Student: What surface does this minibinder cover on its target, a bacterial MbtH-like domain-containing protein?

The target: MPDPTLGAQDRCVVVVNGEGQYALWPEFAPPPAGWTPVHGPADRASCVAHVDAHWTDMRPLSLVDALD

The starting binder, 84 residues long: SIRELWKSKRARRIMLFLIGRADARFQALAEKGEVSEDSLRRVADELIDEAVRLLPDEPEDDVREVFSVLMDYVIKLFLANLNS

Backbone model:
Amino acid sequence: MPDPTLGAQDRCVVVVNGEGQYALWPEFAPPPAGWTPVHGPADRASCVAHVDAHWTDMRPLSLVDALD
Amino acid sequence: SIRELWKSKRARRIMLFLIGRADARFQALAEKGEVSEDSLRRVADELIDEAVRLLPDEPEDDVREVFSVLMDYVIKLFLANLNS
């Protein structure tokens, strides 16, 4: 059952898609198709740190190639 | 500059938050049988408005451009999965 107070139970997973974009996903919900887990389940701070270390340019990979 | 915005840590943190919000809203629409290009775009536009408010030191047009591109791919992935 969805609960708008999810912060009290949040562990999350870092997921990445085929364009190199990152997201945080709640542990209890499946990520959408096209998103692959790469870190976690872990607390939000750990997941954010993973993203900080790995996602340094938000441009989709296909857009970067097109701009070259 | 918009080039710096694409690499901004603050904008990245906001986008992480908004992708999670977008997916929750998209899943809620799917549970009600209300997913369409228009309904997903409407949700994305609301979240882009939030991004503009959260980045008051950035030009509004730059924020809208960056976050619209990002949301376009999020929407595409959701629709592709739904249509598979």

Tutor: It covers a largely hydrophobic stretch, from the target's strand at Gln21 to Trp25, across Trp35, to the loop bearing Trp55, Met58 and Pro60. A target helix adds Val48, Val51 and Asp52. All the structures and binding effects we discuss are computed, not measured.

Student: Binder Ala24 has no steady contact with the target. Is Ala24Leu an upgrade?

Tutor: No, it is predicted to be more of a sidegrade. Leucine finds no lasting partner either, so its extra bulk seems to go unused. The starting binder remains the working design.

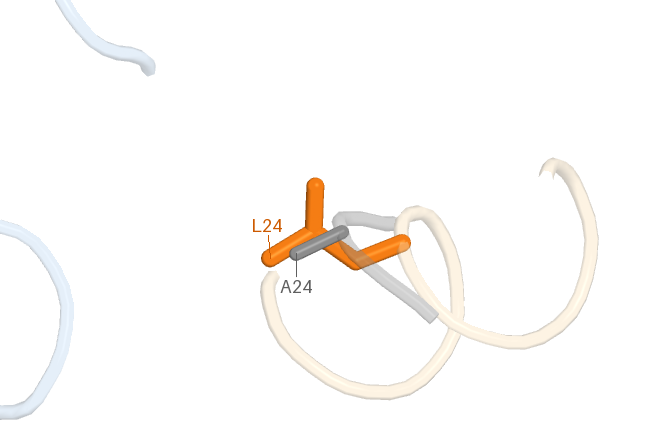
Ala24Leu is shown with the old side chain gray and the new one orange; target residues, blue in these close-ups, are too distant to appear here. In every panel, a dashed line is a polar contact in that particular model; only those that persist from model to model count as bonds in the text.

Student: Binder Trp6 rests against target Met58, Arg59, Pro60 and Leu63, with a backbone hydrogen bond to Met58. Does Trp6Asp improve or worsen binding?

Tutor: It worsens predicted binding, and the candidate has no reliable placement on the target. A small, charged aspartate probably cannot replace the broad ring covering that loop.

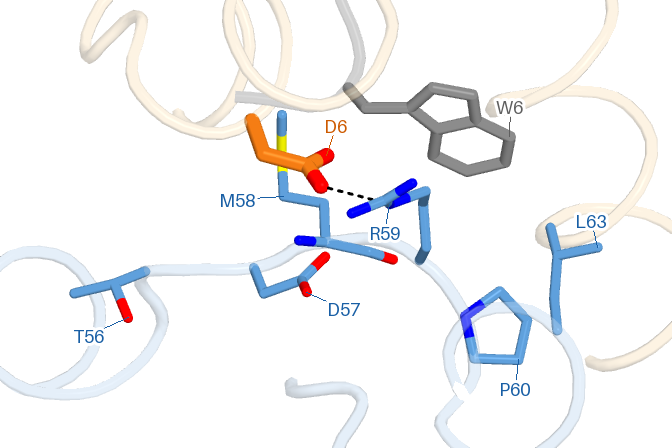
Trp6Asp is shown with target Met58, Arg59, Pro60 and Leu63.

Student: Binder Ala11 only grazes target Met58. Is the interaction likely to be reinforced by Ala11Gly?

Tutor: No, it is expected to stay as is. Glycine still grazes Met58. Binder Arg12 loses its salt bridge to target Asp52, and binder Met15 its contact with Met58, apparently at little cost.

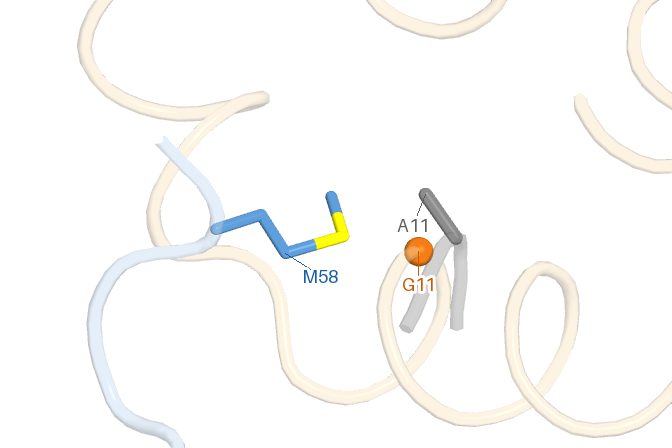
Ala11Gly is shown beside target Met58.

Student: Besides that salt bridge, binder Arg12 lies against target Val51, Trp55 and Met58 and hydrogen-bonds to the Trp55 backbone. Is Arg12Glu an upgrade?

Tutor: No, a large predicted downgrade, with no dependable bound arrangement. Glutamate's side chain cannot donate that hydrogen bond, and it probably repels Asp52 while covering less surface.

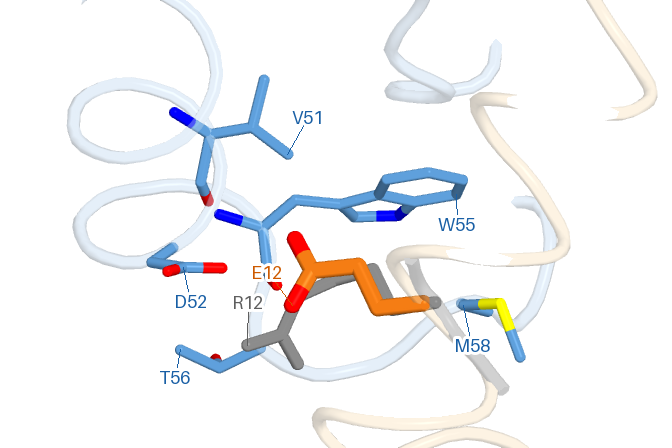
Arg12Glu is laid onto the working design's pose, with target Val51, Asp52, Trp55 and Met58.

Student: Binder Leu16 touches target Tyr22, Ala23, Leu24 and Val51. Can you tell me whether Leu16Ile improves or worsens binding?

Tutor: Neither; it looks neutral in the predictions. Isoleucine keeps those partners and adds target Trp55, but binder Lys9 and Arg12 lose their salt bridges to target Asp52. The gains and losses may cancel.

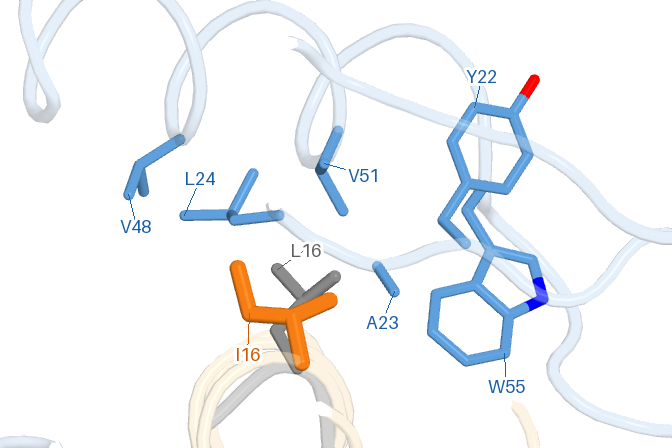
Leu16Ile is shown among target Tyr22, Ala23, Leu24, Val51 and Trp55.

Student: Is Leu16Arg, replacing the same leucine against the target's strand and Val51, likely to reinforce the interaction?

Tutor: No, it is predicted to undermine it. No trustworthy pose emerges, plausibly because a long, charged side chain fits poorly in this nonpolar spot.

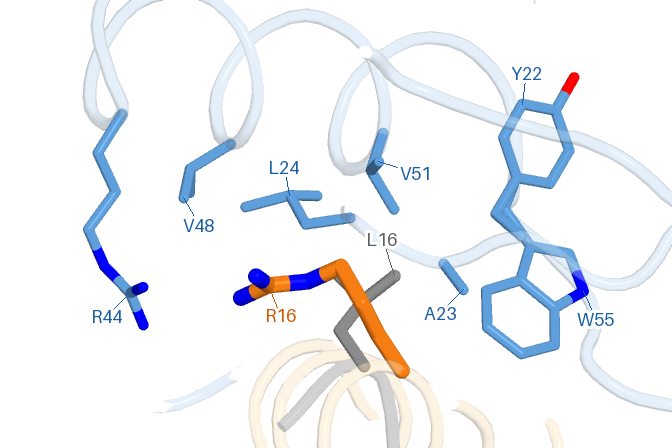
Leu16Arg is shown with target Tyr22, Leu24, Arg44, Val51 and Trp55.

Student: Further along helix 2, binder Asp23 leans on target Trp25. Is Asp23Ile an upgrade?

Tutor: Yes, a large predicted upgrade. Isoleucine reaches target Pro32 and Trp35 as well as Trp25. Binder Gln27 also meets Trp25, and binder Phe17 picks up target Leu24 and Arg44. The tryptophan and proline rings probably suit a hydrocarbon much better than a carboxylate, which is costly to take out of water. This candidate becomes the working design.

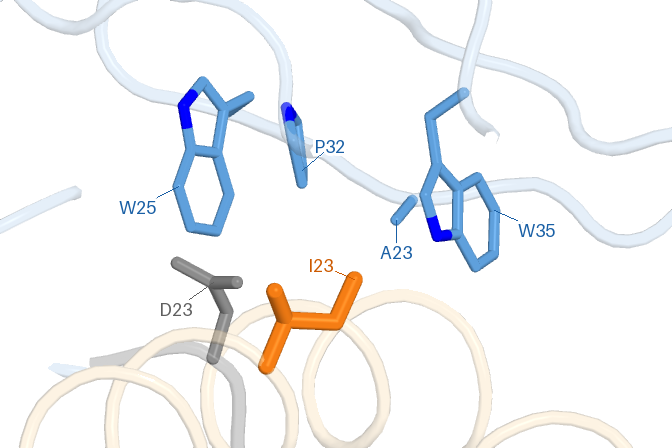
Asp23Ile is shown with target Ala23, Trp25, Pro32 and Trp35.

Student: On helix 4, binder Val74 just brushes target Gln21. Does Val74Arg improve or worsen binding?

Tutor: It worsens modelled binding greatly. Arginine hydrogen-bonds to the backbone of target Tyr22, but the binder shifts, and its Lys9, Arg13 and Met15 lose packing against target Asp52, Val48 and Trp55, respectively. Accommodating the long side chain seems to cost more than the new contacts return.

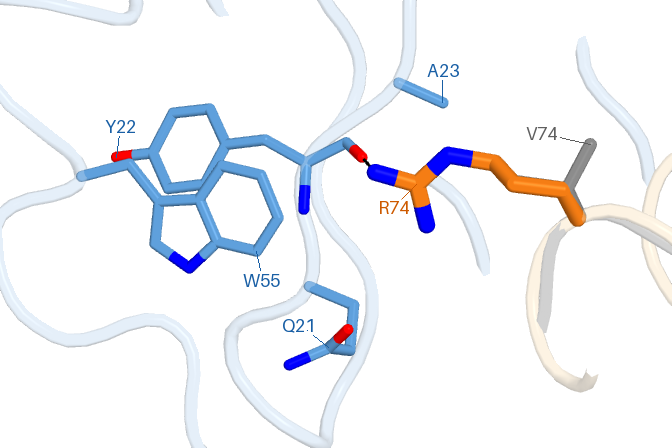
Val74Arg is shown with the old binder laid onto the new pose, near target Gln21, Tyr22, Ala23 and Trp55.

Student: Back at binder Leu16, which faces the target's strand and Val51, is Leu16Ala likely to reinforce the interaction?

Tutor: Yes, the prediction is that it does. Alanine touches target Ala23, Val51 and Trp55, and its backbone hydrogen-bonds to that of target Leu24, although binder Phe17's contacts fade. A small side chain may let the helix settle closer to the strand, which neither isoleucine nor arginine would allow. The working design now carries Leu16Ala and Asp23Ile.

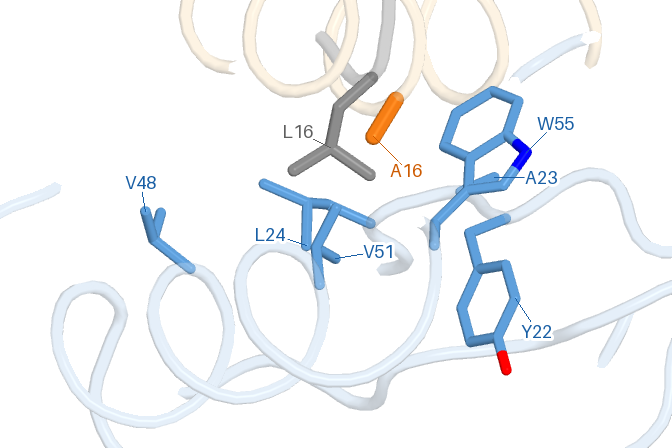
Leu16Ala is shown with target Ala23, Leu24, Val51 and Trp55.

Student: Binder Phe17 now only skims target Leu24 and Arg44. Is Phe17Glu an upgrade?

Tutor: No, it is computed to be a sidegrade, so phenylalanine stays. Glutamate forms a salt bridge with Arg44, but competition from water may leave that pairing worth little.

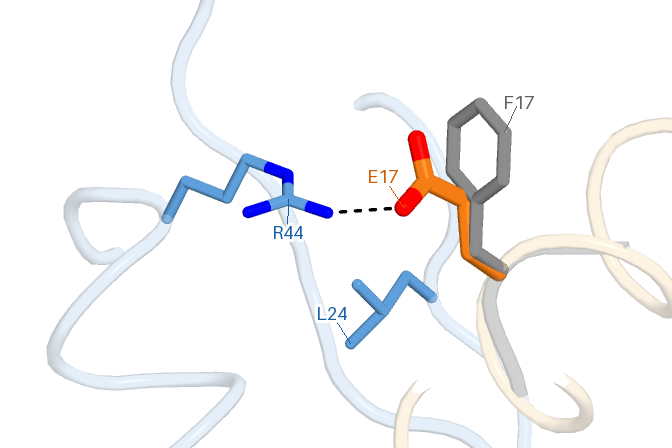
Phe17Glu is shown beside target Leu24 and Arg44.

Student: Binder Met15 nestles against target Trp55 and Met58. Can you tell me whether Met15Asn improves or worsens binding?

Tutor: It is predicted to worsen it. Asparagine touches the same residues, so the contacts alone don't explain the result. A shorter, polar side chain may simply match those nonpolar neighbours less well.

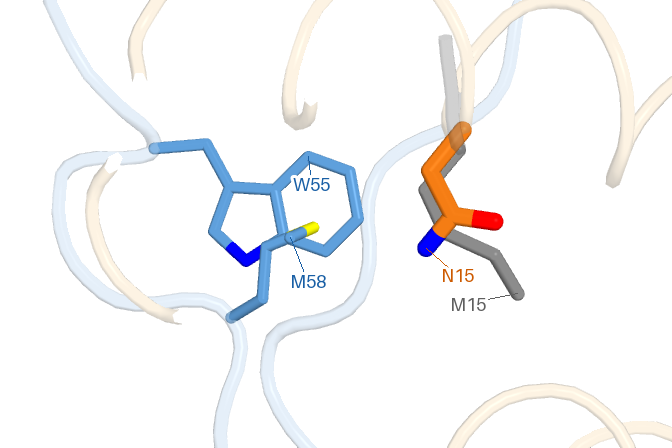
Met15Asn is shown with target Trp55 and Met58.

Student: Binder Ala28 has no consistent partner on the target. Is Ala28Glu likely to reinforce the interaction?

Tutor: No, predicted binding is left about as it is. Glutamate finds no partner either, presumably because this position lies outside the interface.

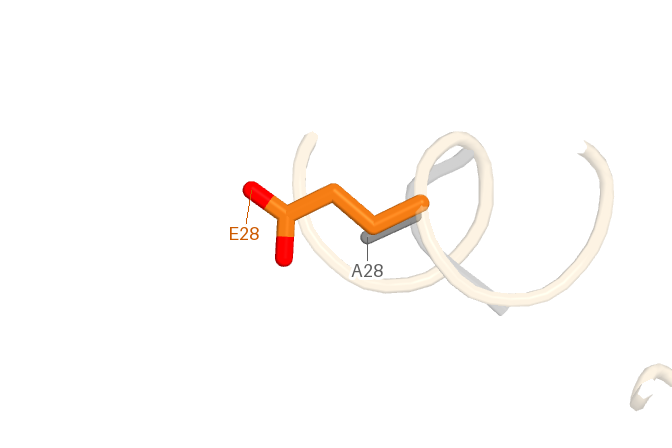
Ala28Glu is shown with no target residue near enough to draw.

Student: In the working design, binder Ala24 now touches target Trp25. Is Ala24Val an upgrade?

Tutor: No, more of a sidegrade in the predictions. Valine touches the same ring and reaches nothing new, which may be why the extra carbons add so little. Alanine stays.

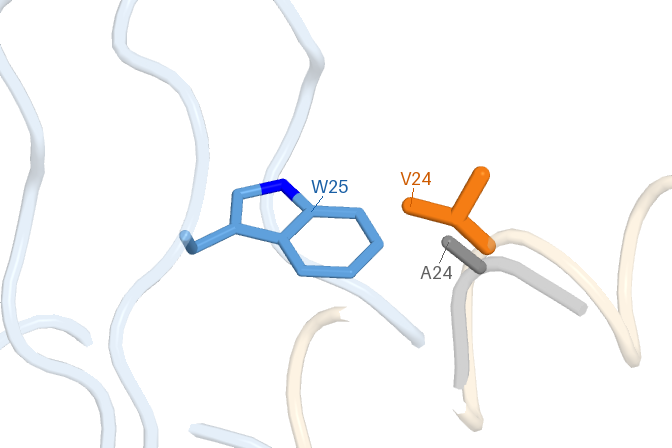
Ala24Val is shown next to target Trp25.

Student: Binder Leu70, on helix 4, sits against target Met58 and Pro60, and its backbone hydrogen-bonds to target Gln21. Does Leu70Phe improve or worsen binding?

Tutor: It worsens predicted binding by a wide margin. The ring contacts target Gln21, Trp55 and Met58, but the hydrogen bond and the Pro60 contact disappear. Binder Lys7, Arg12 and Ala16 lose contacts too, suggesting that the bulk disturbs the wider fit.

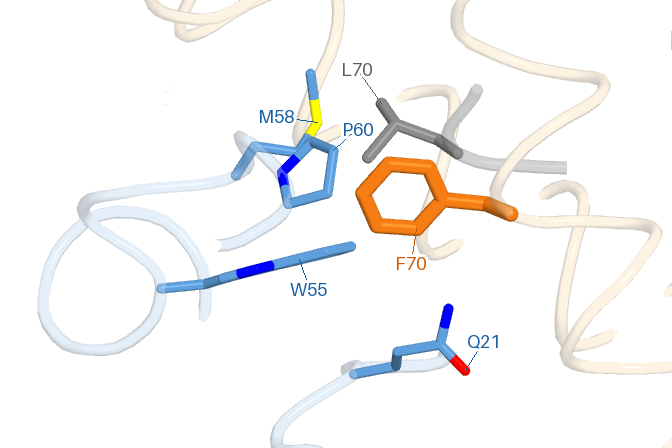
Leu70Phe is shown among target Gln21, Trp55, Met58 and Pro60.

Student: For that same leucine, between target Gln21, Met58 and Pro60, is Leu70Asn likely to reinforce the interaction?

Tutor: Yes, it is expected to be reinforced. Asparagine keeps the backbone bond to Gln21 and adds side-chain hydrogen bonds to Gln21 and the Met58 backbone. Binder Val66 and Val69 take up the packing against Met58 and Pro60. A compact amide apparently satisfies polar groups that leucine and phenylalanine side chains cannot. This edit joins the working design.

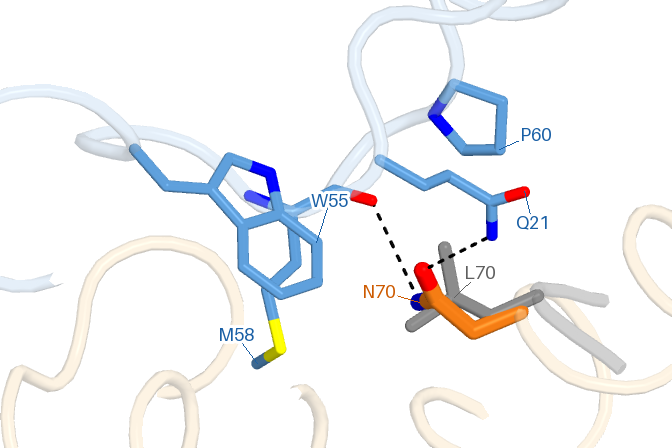
Leu70Asn is shown among target Gln21, Trp55, Met58 and Pro60.

Student: Binder Val74 makes only glancing contact with target Gln21 and Trp35. Is Val74Lys an upgrade?

Tutor: No, a steep predicted downgrade. Lysine presses against both and hydrogen-bonds to Gln21, but binder Asn70 loses its backbone bond to that residue, and binder Ala16 and Val66 lose packing. As with arginine, a long, positive side chain seems to unsettle contacts elsewhere.

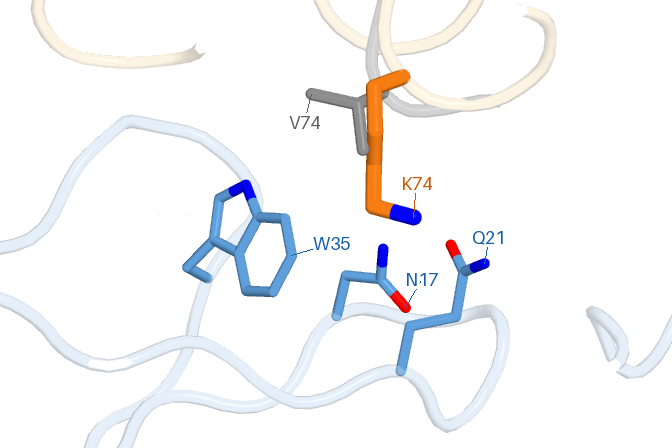
Val74Lys is shown with target Asn17, Gln21 and Trp35.

Student: Which candidate ranks highest overall?

Tutor: The one combining Leu16Ala, Asp23Ile and Leu70Asn. It is predicted to bind far better than the start, with a confidently modelled interface.

Its sequence: SIRELWKSKRARRIMAFLIGRAIARFQALAEKGEVSEDSLRRVADELIDEAVRLLPDEPEDDVREVFSVNMDYVIKLFLANLNS

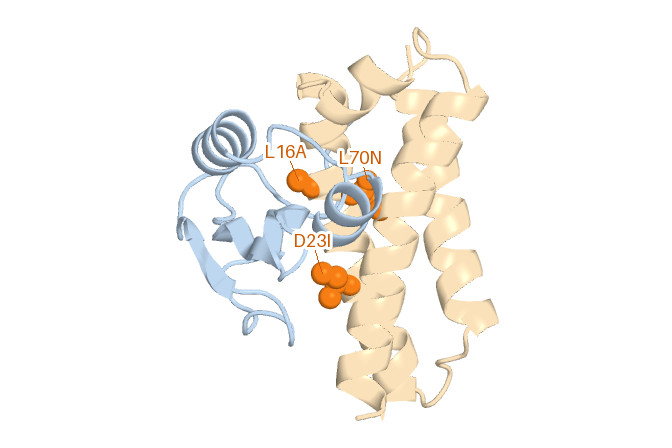
The whole final complex is shown with the target pale blue, the binder pale orange, and the side chains from Leu16Ala, Asp23Ile and Leu70Asn as orange spheres.

Student: So what does this target want from a binder?

Tutor: The predictions favor a hydrophobic side chain at binder position 23, against target Trp25, Pro32 and Trp35; a small one at 16, beside the target's strand; and a compact amide at 70, linking target Gln21 to the Met58 backbone. They also favor keeping the binder's aromatic Trp6, positive Arg12 and nonpolar Met15 along the target loop that holds Trp55 and Met58.

They are indifferent to the edits tried at binder positions 11, 17, 24 and 28. They disfavor acidic residues at 6 and 12, asparagine at 15, arginine at 16, a bulky ring at 70, and long, positive side chains at 74, even when those make a hydrogen bond of their own.